Side-chain changes in a minibinder for a winged helix protein

The target is a winged helix DNA-binding protein from Bacillales, possibly just one domain of it. Its site combines helical surfaces rich in aromatic and aliphatic side chains with neighbouring loops. The binder has 72 residues and meets the site mainly through its second and third helices.

Target sequence: MDSNSQRSQTKAVLTSFREMHKLFRKWGLEVISKSDLTMPQFWILQVIQAGVTMPQKTLVEHLQFSKSTLSTSIEGLVSAGLIERSIPENNRREVQLKLTAKGEQQVQQIFEDPSGLFQRMNRALKKLSPEKIESLLSIQEELYELLLEE

Starting binder: SKKKKNLKILKKFVKESKKSKEFSSALTYALSEVLEIAEEGGEDAVSEEQLEKAIWAAIFMYFVFGDIEENQ

A model of the two together, with the target as the first chain:
């Protein structure tokens, strides 16, 4: 029964990771679907949010989506007042993109949505002791390192 | 400190994204910019708020865009 027990534990652990990932993705997608944003538009907002400057050319060159989709999405975000273009004094042919105040509020609402991934995780973790959270992190780190040794 | 912990997290994200041959992704570019500013100008060159925004964006995008099968 020991080899059957190990096979059962392997399935249970892999199933648990898959179910957690499905749940996180579901909640992330649900928040986006409640907005007026398309997936490419949301991707652009999040990339700009993550950095300090974002040349429009960099977005096109490092495509998650087609060039035409990115172009249309950028225009839509500019028209909605969520991002703005600027042209640096030292390079007038290099268009920079940044969030407007309205764009920052839109991204903030995603993080604050009570039905979204971040707030649901925050509420769930508050019901766990700090010791349990630290144990979870420690176990996951150890497993990760063991898997990389292969 | 909280800022040091966030810098360590960001360094890990950037290091792993560079290994993937997709180093040139726009997200990797944005995260690398923040890290470079912090490393060159010191910890005070980047606000705690900017570090948190970068980390949260990376986490969220990983779960939403990390598997692109539905976008093909």

All structures here are computer models, and every effect on binding is predicted from them rather than measured. Each mutant is made from, and compared with, the parent sequence, meaning the best design so far. Changes always refer to the binder.

Does the E33A mutant gain or lose affinity relative to the parent sequence?

Result: It loses predicted affinity and is set aside. Glu33, in the binder's second helix, hydrogen-bonds to the backbone of the target's Val52 and Thr53 and to the Thr53 side chain. Alanine cannot make these bonds, which probably explains the loss. A new bond from binder Gln50 to the backbone of target Gln49 does not compensate.

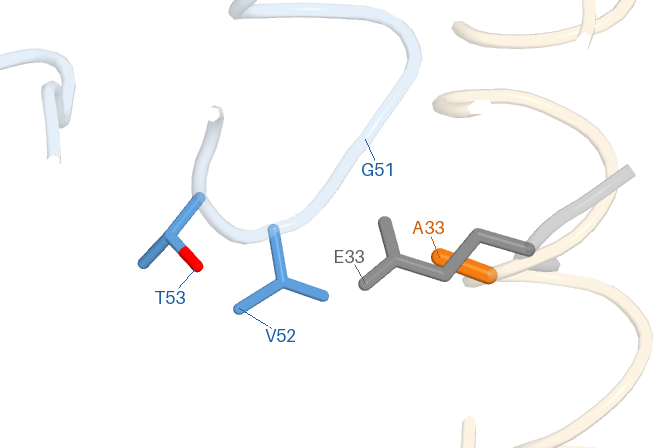
E33A near the target's Gly51, Val52 and Thr53, with the old side chain gray, the new one orange and target residues blue. These views use one predicted model apiece and draw its polar contacts as dashes; the text counts only contacts that most of the models share.

If the Y29M mutant were made, would it lose grip on the target?

Result: No, its modelled grip stays about the same, so Tyr29 remains. This second-helix ring lies against the target's Met54, Pro55 and Thr58. Methionine keeps Thr58 and reaches His62 instead, suggesting that a flexible nonpolar chain can find comparable contacts.

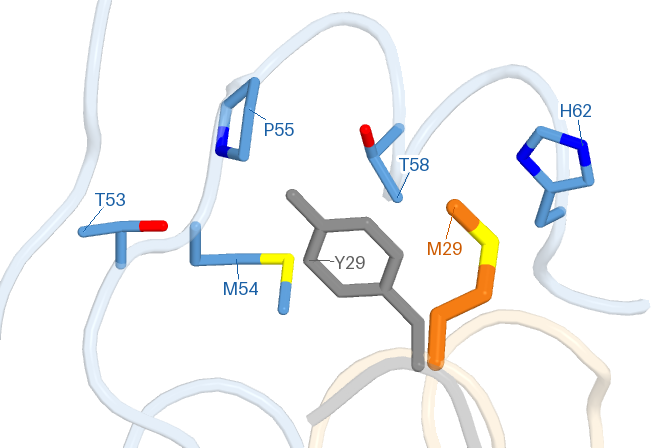
Y29M with the target's Met54, Pro55, Thr58 and His62.

What happens to binding when the binder carries E33A+M61L?

Result: Predicted binding deteriorates, and neither change is kept. In the third helix, Leu61 touches the target's Trp43, Gln46 and Val47 just as methionine does. Ala33 again gives up the hydrogen bonds to the target loop and, being harmful alone, is the likelier cause.

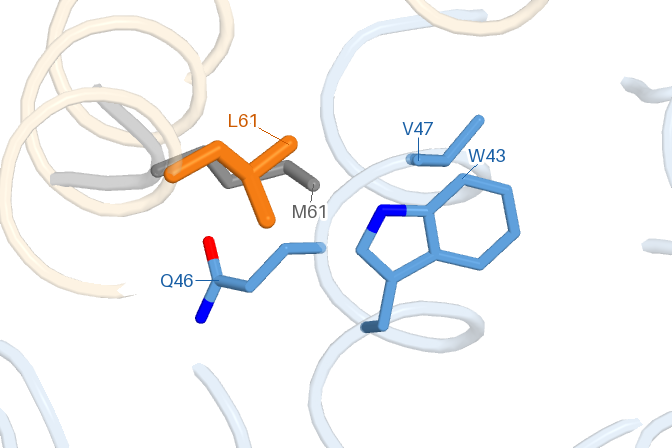
M61L with the target's Trp43, Gln46 and Val47.

Suppose the budget covers only mutants that improve binding. Does I68Q qualify?

Result: It doesn't; computed binding is flat. Ile68, in the binder's tail, rests against the target's Gln64, whereas glutamine only grazes target Arg25. The original contact seems to contribute little.

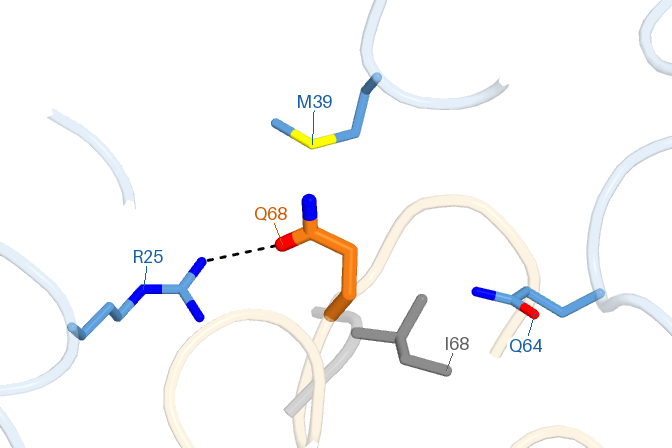
I68Q with the target's Arg25, Met39 and Gln64.

Should the E33Q mutant be considered a downgrade from the parent sequence?

Result: No, it is a predicted upgrade and becomes the parent sequence. Gln33 retains the hydrogen bonds to the target's Val52 and Thr53, while binder Trp56 picks up target Leu117. Glutamine has glutamate's reach but no charge, and it can donate as well as accept hydrogen bonds. It may therefore be easier to shield from water against this uncharged loop.

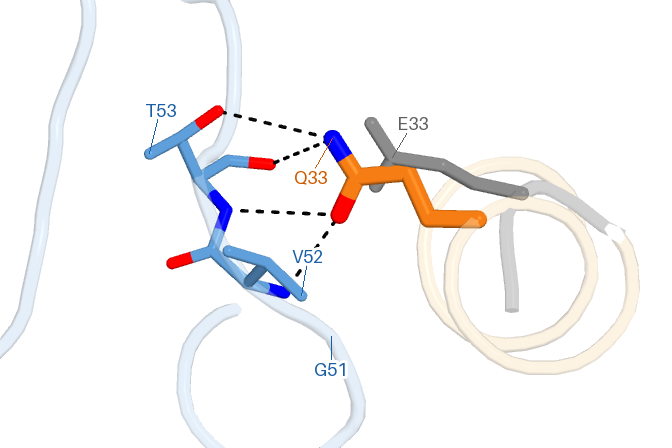
E33Q with the target's Gly51, Val52 and Thr53.

Does the E69L mutant hold on to the target more tightly?

Result: Seemingly not; its predicted grip is similar, and Glu69 stays. This tail glutamate only brushes the target's Trp43 and Gln64. Leucine settles against Gln64, but a nonpolar chain may gain little from so polar a partner.

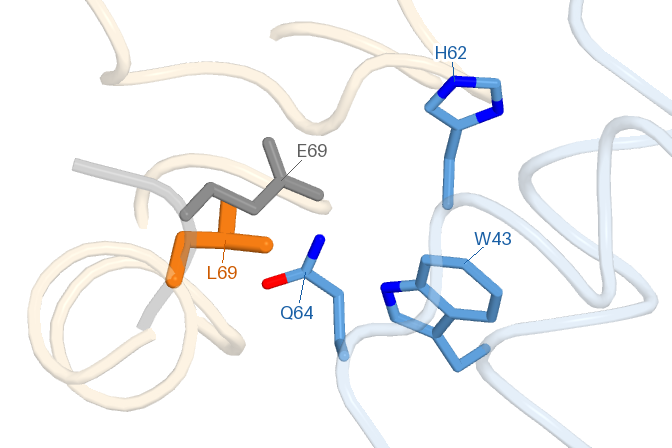
E69L with the target's Trp43, His62 and Gln64.

Is affinity gained or lost with F65Y+I68M?

Result: Neither, in the model, so the pair is dropped. Binder Phe65, in the third helix, meets the target's Met39, Phe42, Trp43 and Gln64, and tyrosine retains only Trp43. Meanwhile, Met68 spreads across the target's Trp43, Gln64 and Phe65. The losses and gains may cancel, though the two changes cannot be judged separately.

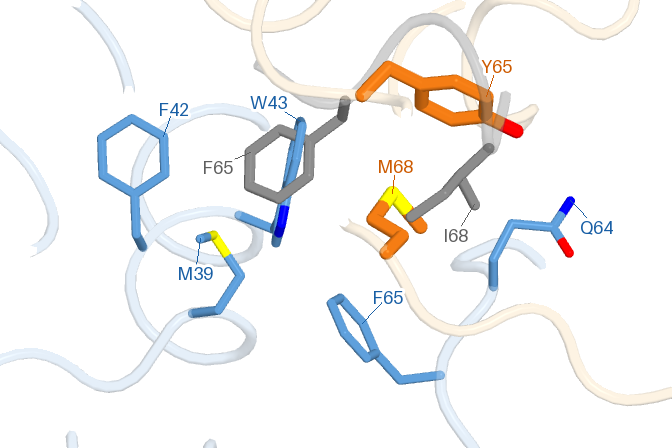
F65Y+I68M with the target's Met39, Phe42, Trp43, Gln64 and Phe65.

Would S24T loosen the binder's grip?

Result: No, the computed grip holds level, and Ser24 remains. In the loop before the binder's second helix, serine touches the target's His62, while threonine touches Trp43. This looks like an even trade.

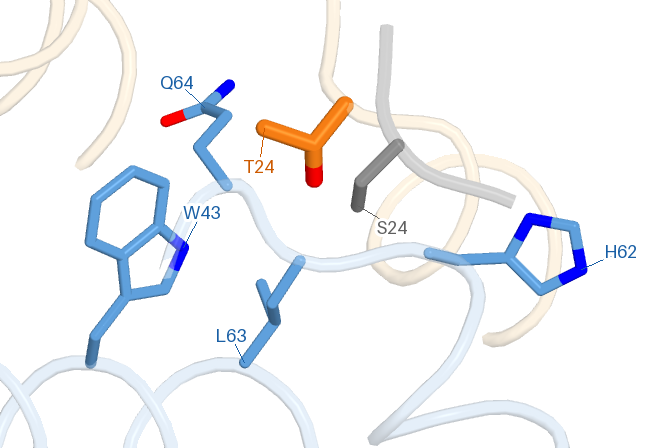
S24T with the target's Trp43, His62, Leu63 and Gln64.

How does binding respond to S25T+Q50V?

Result: It is expected to stay level, and the parent sequence stands. Binder Ser25, in the second helix, skims the target's Thr58, Glu61 and His62, and binder Gln50, in the third, skims Val52. Neither replacement makes a lasting contact, but there was apparently little to lose.

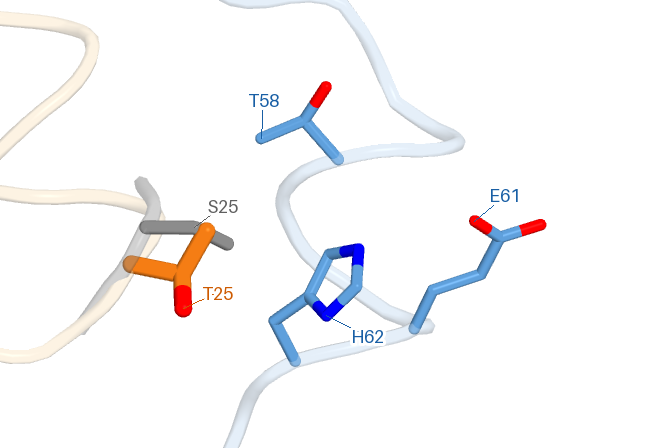
S25T with the target's Thr58, Glu61 and His62.

If only improvements are worth making, does L31I make the cut?

Result: It doesn't; predicted binding is essentially unchanged. Both isomers only graze the target's Ala50 from the second helix, so moving the side-chain branch probably matters little to the interface.

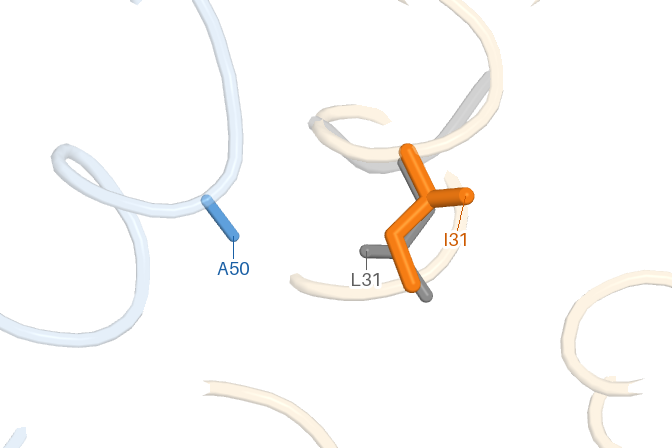
L31I with the target's Ala50.

Is A30L+F63V a step down from the parent sequence?

Result: Yes, a large predicted step down, and it is discarded. Binder Ala30 sits against the target's Ala50. The bulkier leucine meets Val47, Gln49 and Val52 instead, and binder Gln33 loses its bonds to the loop backbone, which suggests crowding. In the third helix, replacing the Phe63 ring with valine keeps target Phe24 but loses His21. Either change, or both, could be responsible.

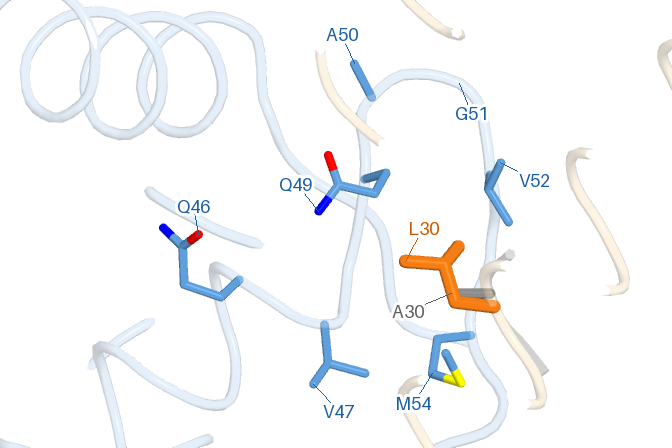
A30L with the target's Val47, Gln49, Ala50 and Val52.

Does I68S give a tighter hold?

Result: Seemingly not; the modelled hold is similar, so Ile68 stays. Serine gives up the target's Gln64 and finds no regular partner. Together with I68Q, this suggests that the interface does not depend on this tail side chain.

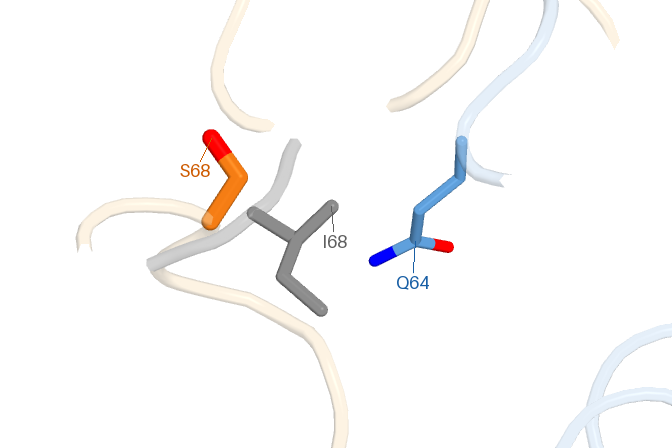
I68S with the target's Gln64.

Does A57S+M61I raise or lower affinity?

Result: It raises predicted affinity, and both changes join Gln33 in the parent sequence. Ser57, in the third helix, preserves alanine's contact with the target's Ala50 and adds a hydrogen bond to Gln46. Ile61 keeps the target's Gln46 and Val47 but lets go of Trp43, and binder Phe60 gains target Ile110. A small hydroxyl pairing with an amide is a plausible source of the gain, but neither change is tested alone.

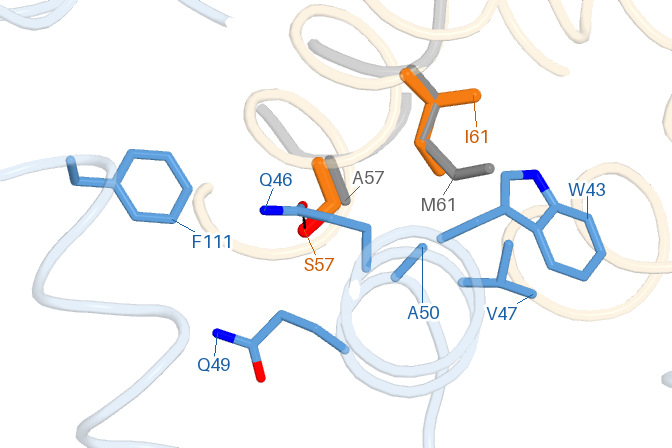
A57S+M61I with the target's Trp43, Gln46, Val47 and Ala50.

Would the Q50R mutant lose grip on the target?

Result: No, its predicted grip is about the same, and Gln50 remains. Glutamine hardly reaches the target's Val52, whereas arginine hydrogen-bonds to the backbone of Gln49 and Gly51. Those bonds may only repay the cost of restraining a long side chain and displacing water.

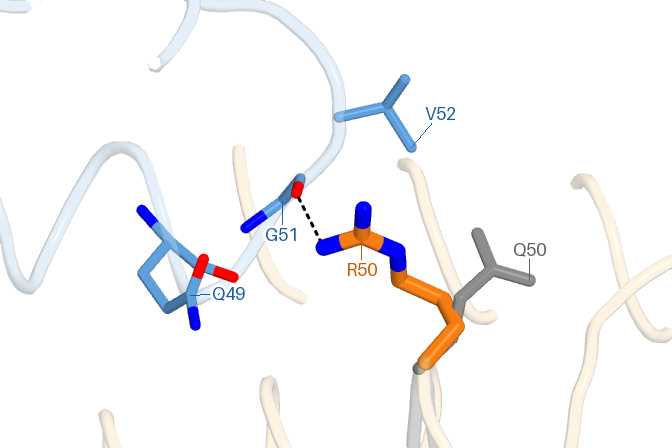
Q50R with the target's Gln49, Gly51 and Val52.

What becomes of binding with A30G+Q33I?

Result: Predicted binding deteriorates sharply, and the pair is rejected. Gly30 lacks the methyl group that fits against the target's Ala50, and glycine tends to destabilize helices. Ile33 cannot make the side-chain hydrogen bonds to Val52 and Thr53 and merely brushes Gly51. The result echoes E33A, although glycine may share the blame.

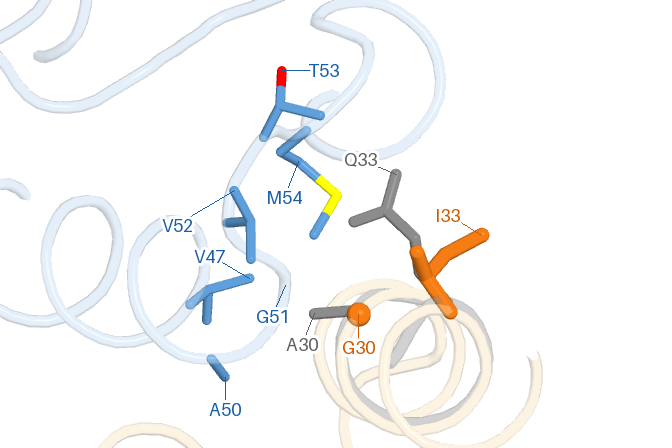
A30G+Q33I with the target's Ala50, Gly51, Val52 and Thr53.

With funds only for better binders, does A26P+W56N qualify?

Result: It doesn't; computed binding is flat. Early in the second helix, where proline is often tolerated, Pro26 keeps alanine's contacts with the target's Trp43 and Leu59 and adds Met54 and His62. In the third helix, Asn56 still meets the target's Phe111 and Phe118 despite being smaller and more polar than tryptophan. Opposing effects could be hidden in the pair.

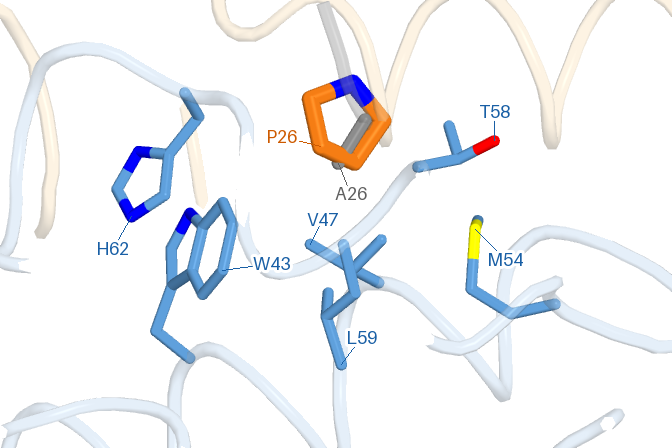
A26P with the target's Trp43, Met54, Leu59 and His62.

Should V64R count as a downgrade?

Result: Yes, a large predicted downgrade, so Val64 stays. From the third helix, valine nestles against the target's Gly28 and Leu29, and its backbone hydrogen-bonds to Arg25. Arginine keeps only a glancing contact with Arg25. Binder Phe60 also loses target Gly28 and Ile32, and binder Phe63 loses His21. A long positive side chain probably fits poorly in this close, nonpolar spot beside another arginine, dislodging its neighbours too.

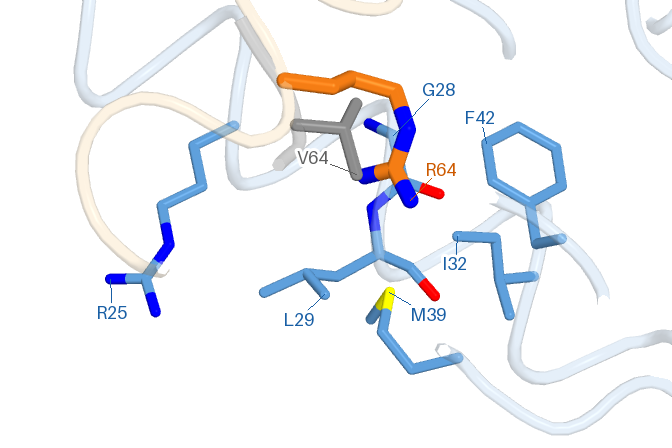
V64R with the target's Arg25, Gly28, Leu29 and Ile32.

Does F23G+W56N hold the target more tightly?

Result: Seemingly not; the expected grip is similar, and neither change is kept. Binder loop position 23 has no persistent target contact as phenylalanine or glycine. Asn56 again meets the target's Phe111 and Phe118, and binder Gln33 loses its bond to the Thr53 side chain. A level outcome with a different partner change suggests that Trp56 is replaceable.

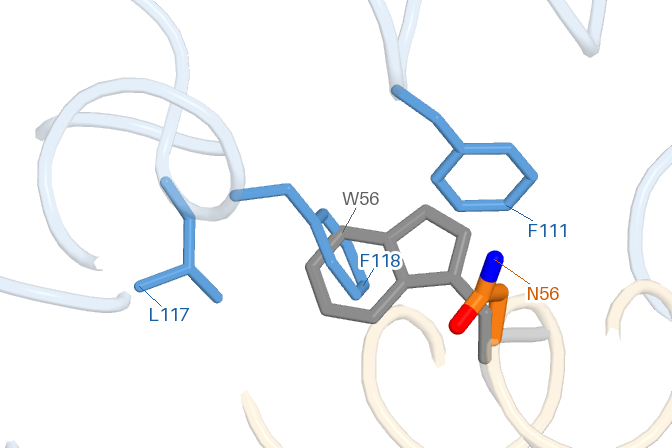
W56N with the target's Phe111, Leu117 and Phe118.

The best design overall carries E33Q+A57S+M61I. It is predicted to bind better than the starting binder, and its interface is modelled with confidence.

Final binder: SKKKKNLKILKKFVKESKKSKEFSSALTYALSQVLEIAEEGGEDAVSEEQLEKAIWSAIFIYFVFGDIEENQ

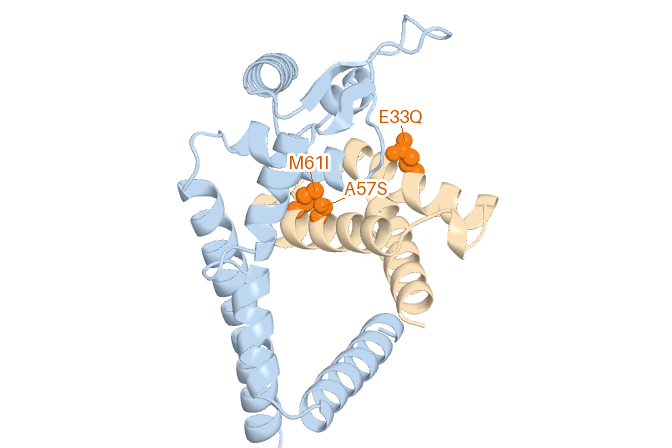
The final complex, with the target pale blue, the binder pale orange and the side chains that differ from the start as orange spheres.

The predictions favor a hydrogen-bonding side chain at binder position 33, facing the target's Val52 and Thr53, with neutral glutamine ahead of glutamate. They favor a compact nonpolar residue at 64, against target Gly28 and Leu29, and the pairing of Ser57 with Ile61 around target Gln46 and Val47. Alanine at 30 is the safest choice opposite target Ala50. The binder's Phe60, Phe63 and Phe65 supply much of the nonpolar contact, although Phe60 is untested and the others change only in pairs.

The changes to avoid are alanine at 33, arginine at 64, and the pairs A30L+F63V and A30G+Q33I. The substitutions tried at binder positions 23 to 26, 29, 31, 50, 56, 68 and 69 leave predicted binding about level, even when they add contacts.